The target is the PDZ domain of human Regulator of G-protein signaling 12.

Target sequence: SVEVARGRAGYGFTLSGQAPCVLSCVMRGSPADFVGLRAGDQILAVNEINVKKASHEDVVKLIGKCSGVLHMVIAEG

Starting nanobody, numbered sequentially along the chain: QVQLVESGGGLVQAGGSLRLSCAASGSISSSSPLGWYRQAPGKQRELVAAINGRGSTYYADSVKGRFTISRDNAKNTVYLQMNSLKPGDTAVYYCNLNQRRGYGFRTYWGQGTQVTVSS

Folding the sequences together gives this model.
Amino acid sequence: SVEVARGRAGYGFTLSGQAPCVLSCVMRGSPADFVGLRAGDQILAVNEINVKKASHEDVVKLIGKCSGVLHMVIAEG
Amino acid sequence: QVQLVESGGGLVQAGGSLRLSCAASGSISSSSPLGWYRQAPGKQRELVAAINGRGSTYYADSVKGRFTISRDNAKNTVYLQMNSLKPGDTAVYYCNLNQRRGYGFRTYWGQGTQVTVSS
Repeated sequence: SVEVARGRAGYGFTLSGQAPCVLSCVMRGSPADFVGLRAGDQILAVNEINVKKASHEDVVKLIGKCSGVLHMVIAEG
Repeated sequence: QVQLVESGGGLVQAGGSLRLSCAASGSISSSSPLGWYRQAPGKQRELVAAINGRGSTYYADSVKGRFTISRDNAKNTVYLQMNSLKPGDTAVYYCNLNQRRGYGFRTYWGQGTQVTVSS
């Protein structure tokens, strides 16, 4: 899994879709960028919680609850 | 397969310096980001420094001006020069590589090297 630090503007990515959610944008120079994440990557787990079938809203809420390092399992889209 | 092997850790007095090395065995892409993380006892692992394929660097606020990350693509090695060390820098330091290979995204971690800064 990748470990993404939380910066001042968050982790530096946006989501689209669901089941699974896909990264839609990764801001250049952000924590997400520095761990190699790219638009099109699928989010399969967040902090050891399987989100392959989770709704978009639930994934956003789960990520939003994280105040520190975000752990994600990623599949290339 | 990629294996990451850290070296250069040890015991040092406050104000001292250490240089960590992380050698990658196997084929790595020059475009893949490399990073150094650290974990102190009872704390979450934190990103200390990272270098991307374009040569841009990131440093945690707690180490800016004291630590320098660099990479040598010919040797498949990333370095962390740590100057002006403080007891708060005591941790196990881990090398990290996230790499896309064909149809897969792969995350690699080293086993870690202990850095202990005595007052």

All structures and effects on binding here are computed predictions of the interface, not measurements.

The first candidate combines Ser56 to Pro in CDR2 with Asn98 to Arg in CDR3. With these swaps, the binder likely ranks below the running best, which is the starting design. Ser56 originally rests against target Phe34, and Asn98 hydrogen-bonds to the backbone of target Val35, both in a helix. The variant has no reliable docked position. Proline could strain its loop, or arginine could overshoot the hydrogen bond, but the effects cannot be separated.

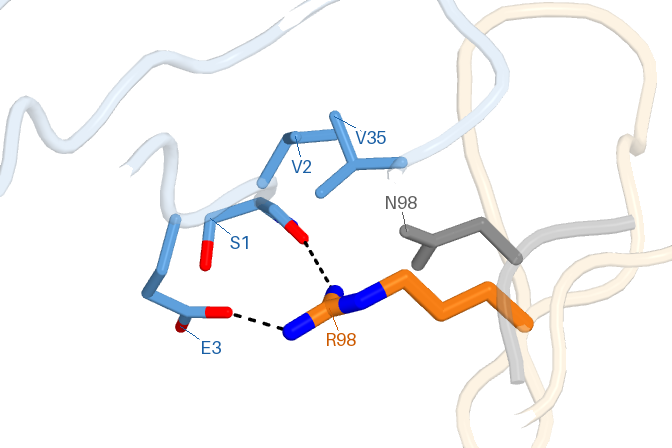
Asn98 to Arg near target Ser1, Val2, Glu3 and Val35, with the old side chain gray, the new one orange and target residues blue. Throughout, dashed lines are the polar contacts of just the one model drawn; the description keeps to bonds found in a majority of the models.

In the variant with Thr57 to Val in CDR2 and Gly102 to Ala in CDR3, predicted recognition of the target is poorer than in the running best. Thr57 only grazes target Phe34, and Gly102 has no lasting contact, yet the variant cannot be placed with confidence. The contacts do not explain the loss.

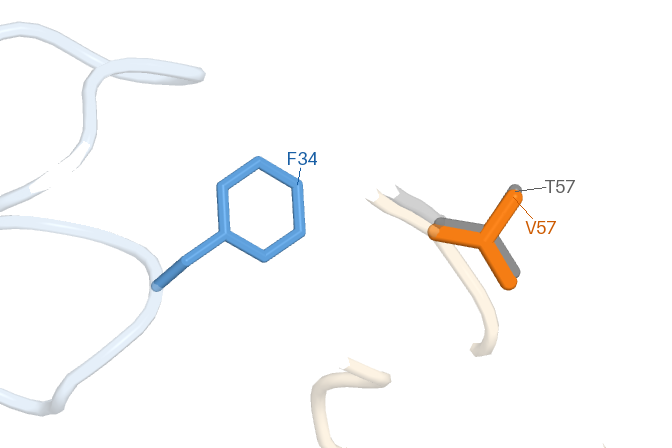
Thr57 to Val beside target Phe34.

Should Pro33 to Ile be made in CDR1, recognition of the target is expected to deteriorate. The proline lies against target Phe34, Val35 and Gly36, where the helix gives way to a loop. With isoleucine, the binding arrangement becomes uncertain. Both residues are nonpolar, so the compact ring and its restraint on the backbone may matter more than hydrophobicity alone.

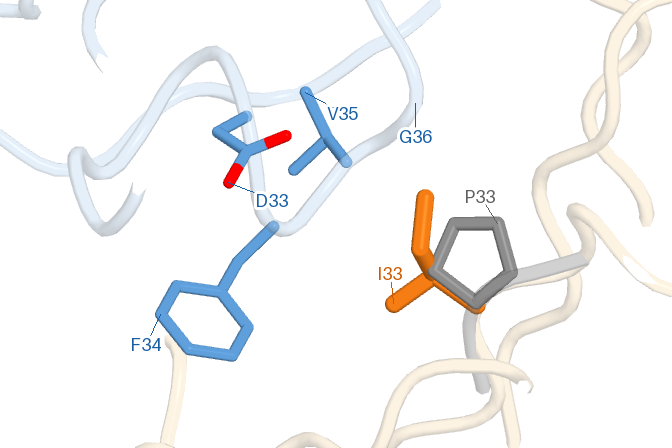
Pro33 to Ile, laid onto the earlier design's pose, with target Asp33, Phe34, Val35 and Gly36.

Should the binder carry Ser56 to Phe, its predicted affinity for the target will fall. A second aromatic ring could in principle stack with target Phe34, but the serine's contact gives way to an unsettled complex. Binder Pro33, Ala50, Asn52 and Tyr58 already surround that target residue, so there may be little room for another ring.

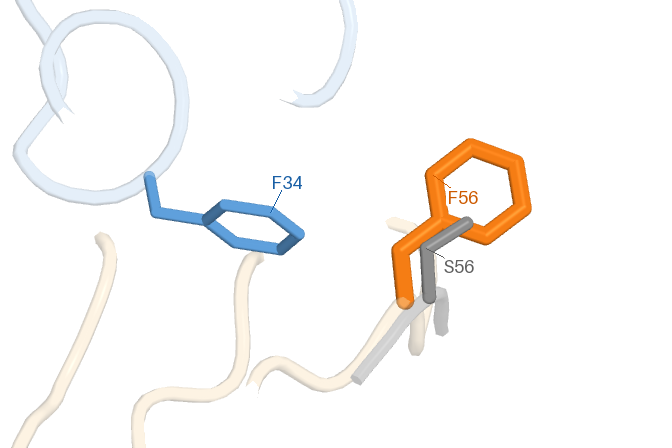
Ser56 to Phe next to target Phe34.

In the presence of Asn52 to Tyr in CDR2, modelled binding to the target appears diminished. Asn52 also sits against target Phe34, and no dependable complex emerges with tyrosine in its place. A broad, rigid ring may be hard to accommodate at this spot on the helix.

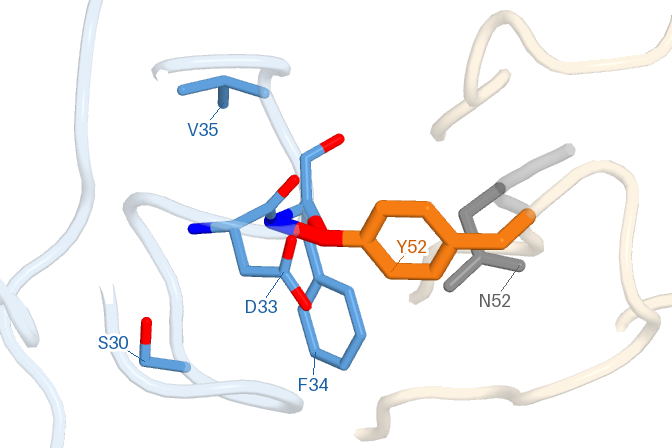
Asn52 to Tyr among target Ser30, Asp33, Phe34 and Val35.

Pairing Asn52 to Leu with Arg100 to Lys appears to impair predicted binding. Besides replacing a neighbor of target Phe34, this alters a well-connected CDR3 residue. Arg100 forms salt bridges with target Asp41 and Glu76, hydrogen-bonds to the backbone of Gly36 and lies against Arg38. The variant's placement is unresolved, and either swap could be responsible.

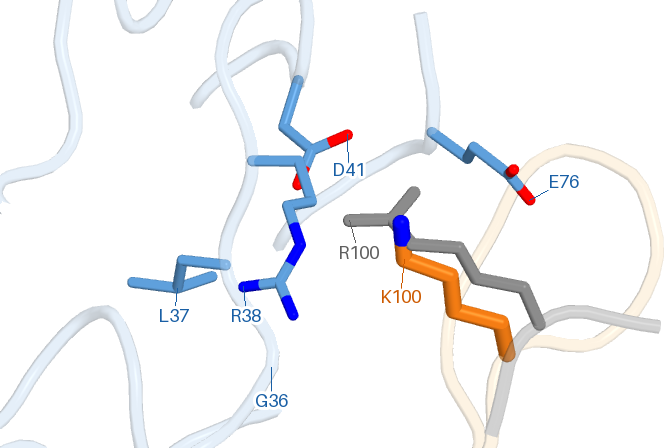
Arg100 to Lys with target Gly36, Leu37, Arg38, Asp41 and Glu76.

With Asn98 to Met alone, the binder likely ranks below the running best. Methionine lacks the amide that suits asparagine to a hydrogen bond with the backbone of target Val35, and the variant finds no convincing position. That polar link plausibly helps hold CDR3 against the helix.

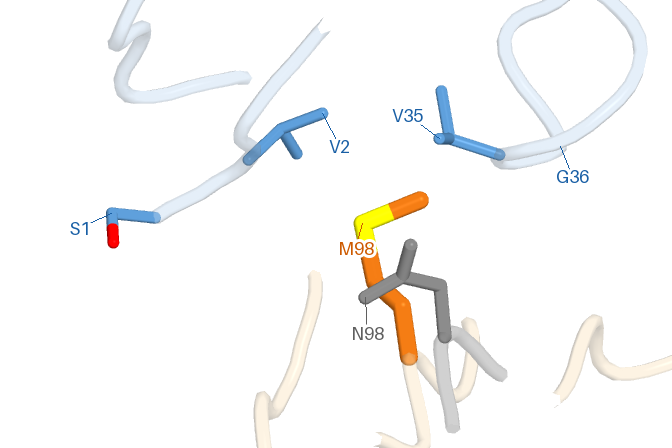
Asn98 to Met near target Ser1, Val2, Val35 and Gly36.

In the variant with Tyr103 to Gly and Phe105 to Leu, both in CDR3, predicted recognition is improved over the running best. Tyr103 has no stable contact, whereas Gly103 makes a backbone-to-backbone hydrogen bond with target Glu76. Phe105 touches target Val2, Gly36 and Ile74. Leu105 gives up Gly36, keeps the other nonpolar contacts and pairs its own backbone with that of Ile74.

Smaller side chains may let CDR3 lie along the edge of the target's strand, though neither swap can be credited alone. Both are carried forward in the new running best.

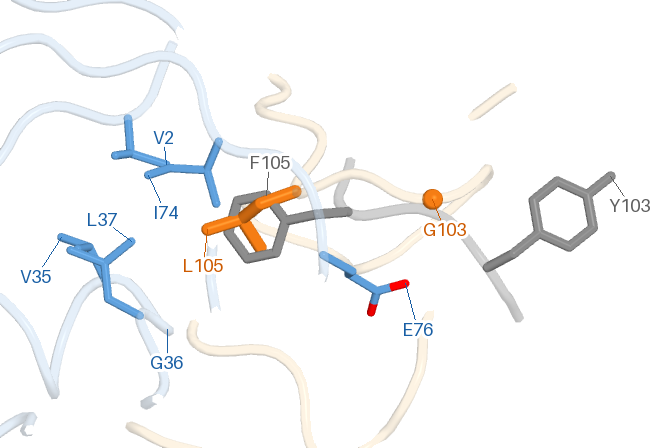
Phe105 to Leu and Tyr103 to Gly with target Val2, Val35, Gly36, Leu37, Ile74 and Glu76.

Should Gly103 to Asn be made next, recognition is expected to deteriorate. The backbone hydrogen bond with target Glu76 is present before and after, so the contacts give no clear cause. Glycine may simply adopt the local loop shape more easily, and it stays.

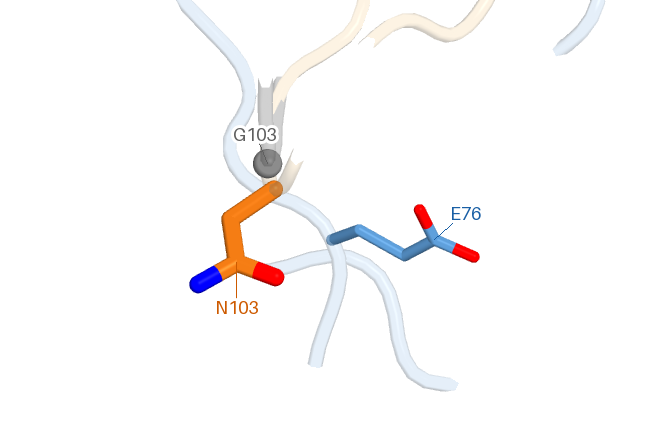
Gly103 to Asn beside target Glu76.

Should the binder carry Arg100 to Glu, its computed affinity will fall sharply. Arginine sits near the like charge of target Arg38, which glutamate might complement. However, the swap also puts a negative charge where the salt bridges to target Asp41 and Glu76 form, and the complex loses its definition. The acidic residues seem to dictate the charge this site accepts.

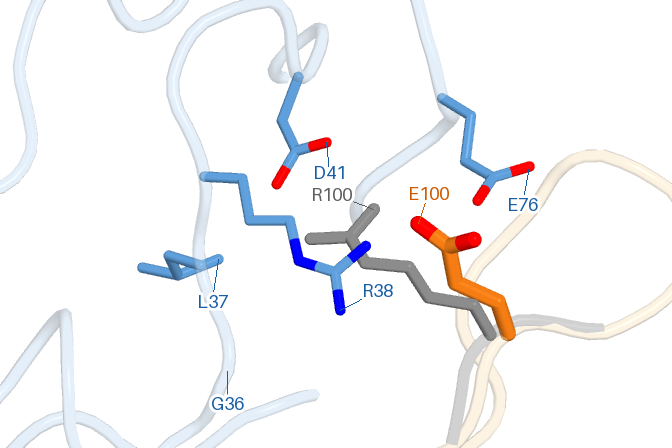
Arg100 to Glu, laid onto the earlier design's pose, with target Gly36, Leu37, Arg38, Asp41 and Glu76.

In the presence of Pro33 to Tyr and Asn52 to Ile, predicted binding appears greatly diminished. Both original residues touch target Phe34, with the proline also covering Val35 and Gly36. The variant yields no trustworthy arrangement. A large ring and a branched side chain may together spoil the fit around the helix, although their shares are unknown.

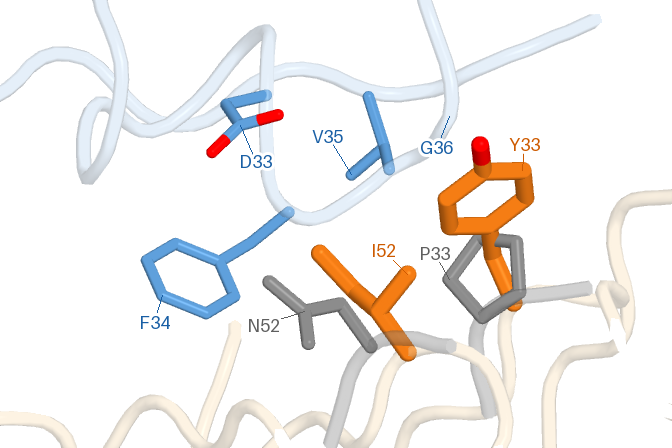
Pro33 to Tyr and Asn52 to Ile around target Asp33, Phe34, Val35 and Gly36.

Combining Ala50 to Ser in CDR2 with Arg100 to Ile appears to impair modelled binding severely. Serine adds a hydroxyl where alanine's methyl meets target Phe34. Isoleucine can supply neither the salt bridges to target Asp41 and Glu76 nor the side-chain hydrogen bond to Gly36. Docking becomes unreliable, and while losing arginine could be enough, the serine's effect is not isolated.

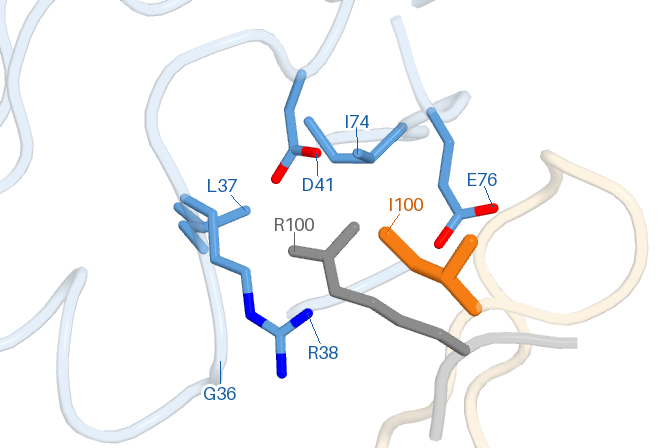
Arg100 to Ile, laid onto the earlier design's pose, with target Gly36, Leu37, Arg38, Asp41, Ile74 and Glu76.

With Arg100 to Lys on its own, the binder likely ranks far below the running best. The positive charge is preserved, yet the binder no longer settles into a clear position. Arginine's flat guanidinium group donates hydrogen bonds in several directions, and lysine's shorter side chain probably cannot engage target Gly36, Asp41 and Glu76 together.

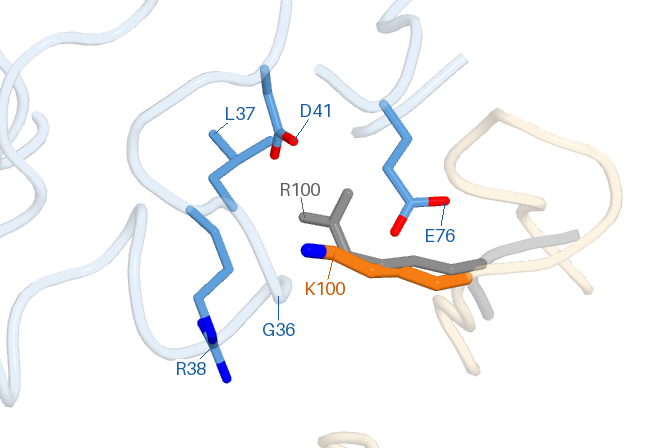
Arg100 to Lys amid target Gly36, Leu37, Arg38, Asp41 and Glu76.

In the Tyr58 to Arg variant, predicted recognition is improved over the running best. This CDR2 tyrosine contacts only target Phe34. Arginine keeps that contact, extends to Pro31 in the helix and hydrogen-bonds to the backbone of Gly29 in the preceding loop. Its long stem and polar tip seem well matched to a nonpolar surface bordered by exposed backbone.

Elsewhere, binder Thr107 gains a hydrogen bond to the backbone of target Val2, while framework Tyr37 loses one to the backbone of target Glu3. Arg58 joins the running best.

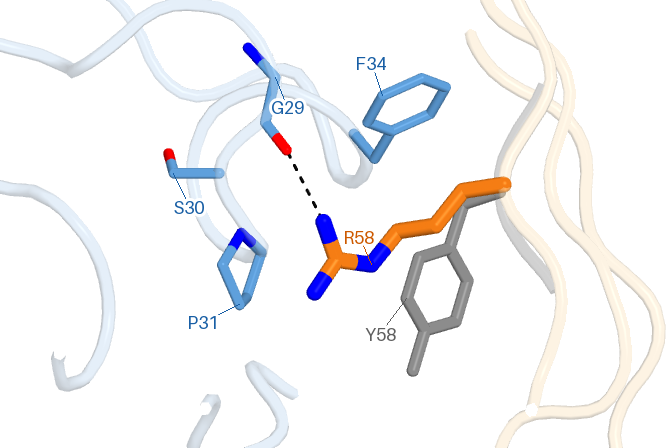
Tyr58 to Arg with target Gly29, Ser30, Pro31 and Phe34.

Should Ser31 to Arg be made in CDR1, recognition is expected to continue essentially unaltered. The serine just brushes target Arg38, and the arginine makes no persistent contact. It probably points into solvent, away from the like charge, and the swap is not kept.

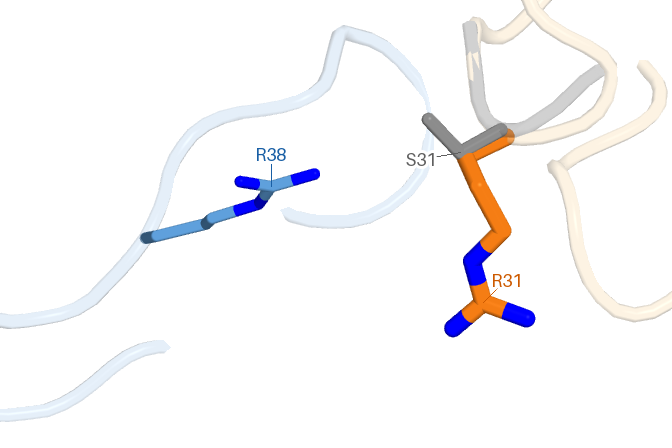
Ser31 to Arg near target Arg38.

Should the binder carry Arg100 to Trp, its predicted affinity will drop steeply. Tryptophan offers a large flat surface but no charge for target Asp41 and Glu76, and no well-defined complex replaces the arginine's network. Bulk seems to be no substitute for those polar interactions.

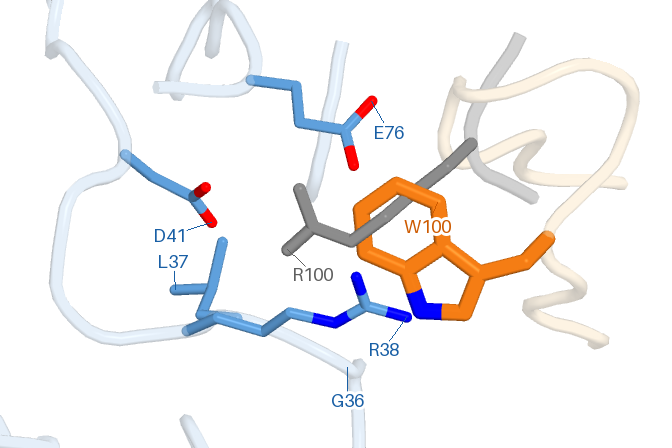
Arg100 to Trp with target Gly36, Leu37, Arg38, Asp41 and Glu76.

In the presence of Asn98 to Tyr, computed binding appears diminished. In the running best, Asn98 touches target Val2 and hydrogen-bonds to the backbone of Val35. Tyrosine leans on both valines but loses the hydrogen bond.

Binder Leu105 picks up target Leu37, but Ser56 parts from target Phe34, Arg58 loses its bond to target Gly29, and Thr107 stops resting on target Ser1. The ring may shift the whole binder, at a cost the added nonpolar contact does not repay.

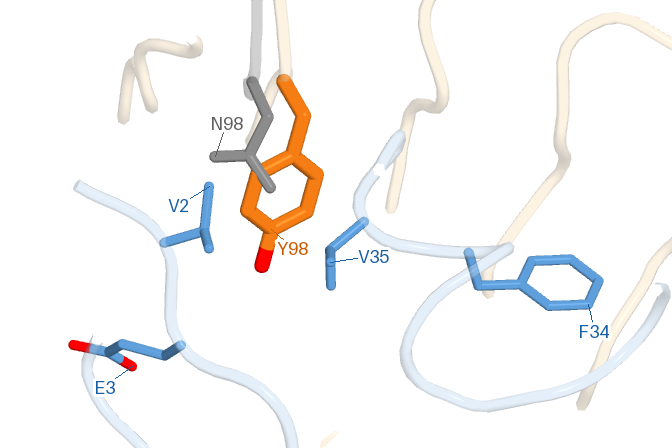
Asn98 to Tyr among target Val2, Glu3, Phe34 and Val35.

Gly104 to Phe in CDR3 appears to improve predicted binding. The glycine only skims target Ile74, Ala75 and Glu76, whereas phenylalanine settles against Ala75 on the strand. Covering that small nonpolar side chain plausibly adds useful buried surface between the backbone links at binder positions 103 and 105. Although Asn98 loses its contact with target Val2, Phe104 is carried into the running best.

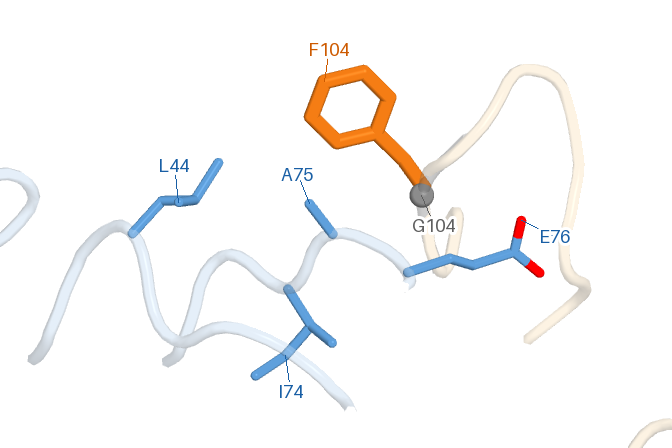
Gly104 to Phe with target Leu44, Ile74, Ala75 and Glu76.

With Asn52 to Arg, the binder likely ranks alongside the running best. Arginine retains the contact with target Phe34 and also reaches Asp33, forming a salt bridge. The position can evidently take a long, flexible side chain, but the cost of ordering it and shedding water may offset the new charge pair. Asn52 stays.

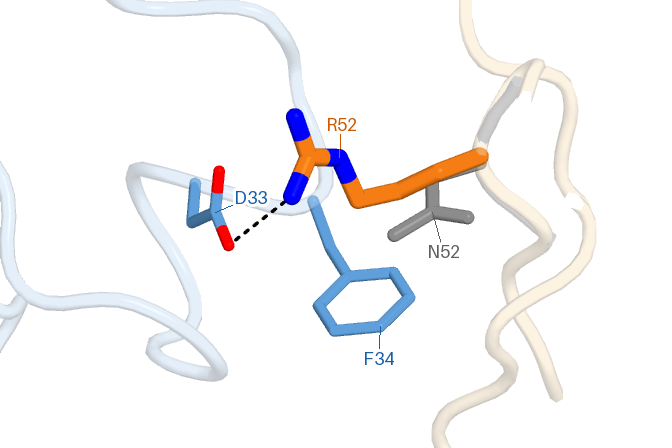
Asn52 to Arg beside target Asp33 and Phe34.

The best design overall carries Tyr58 to Arg, Tyr103 to Gly, Gly104 to Phe and Phe105 to Leu. It is predicted to bind far better than the starting design, with a confidently modelled interface.

Final sequence: QVQLVESGGGLVQAGGSLRLSCAASGSISSSSPLGWYRQAPGKQRELVAAINGRGSTRYADSVKGRFTISRDNAKNTVYLQMNSLKPGDTAVYYCNLNQRRGGFLRTYWGQGTQVTVSS

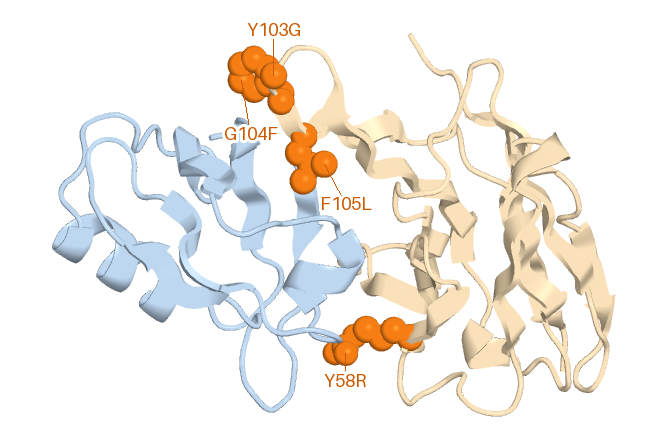
The final complex, with the target pale blue, the binder pale orange and side chains that differ from the start as orange spheres.

The predictions favor a binder that surrounds target Phe34 with compact residues, as Pro33, Ala50, Asn52 and Ser56 do, while Arg58 reaches across to target Pro31 and the backbone of Gly29. They most strongly favor arginine at binder position 100, linking target Gly36, Asp41 and Glu76, and they prefer the short amide of Asn98 for the backbone of target Val35.

Along the target's strands, the favored CDR3 combines backbone hydrogen bonds with nonpolar cover. Gly103 pairs with target Glu76, Phe104 covers Ala75, and Leu105 pairs with Ile74 while touching Val2 and Leu37. Binder Thr107 bonds to the backbone of target Ser1 and Val2, and framework Arg45 keeps a salt bridge with target Glu3.

The predictions argue against replacing Arg100, even with lysine, and against giving up Pro33, Asn98 or Gly103 for the larger residues tried. Aromatic rings at binder positions 52 and 56 also fare poorly. Arginine at position 31 or 52 brings no computed gain, even where it adds a salt bridge.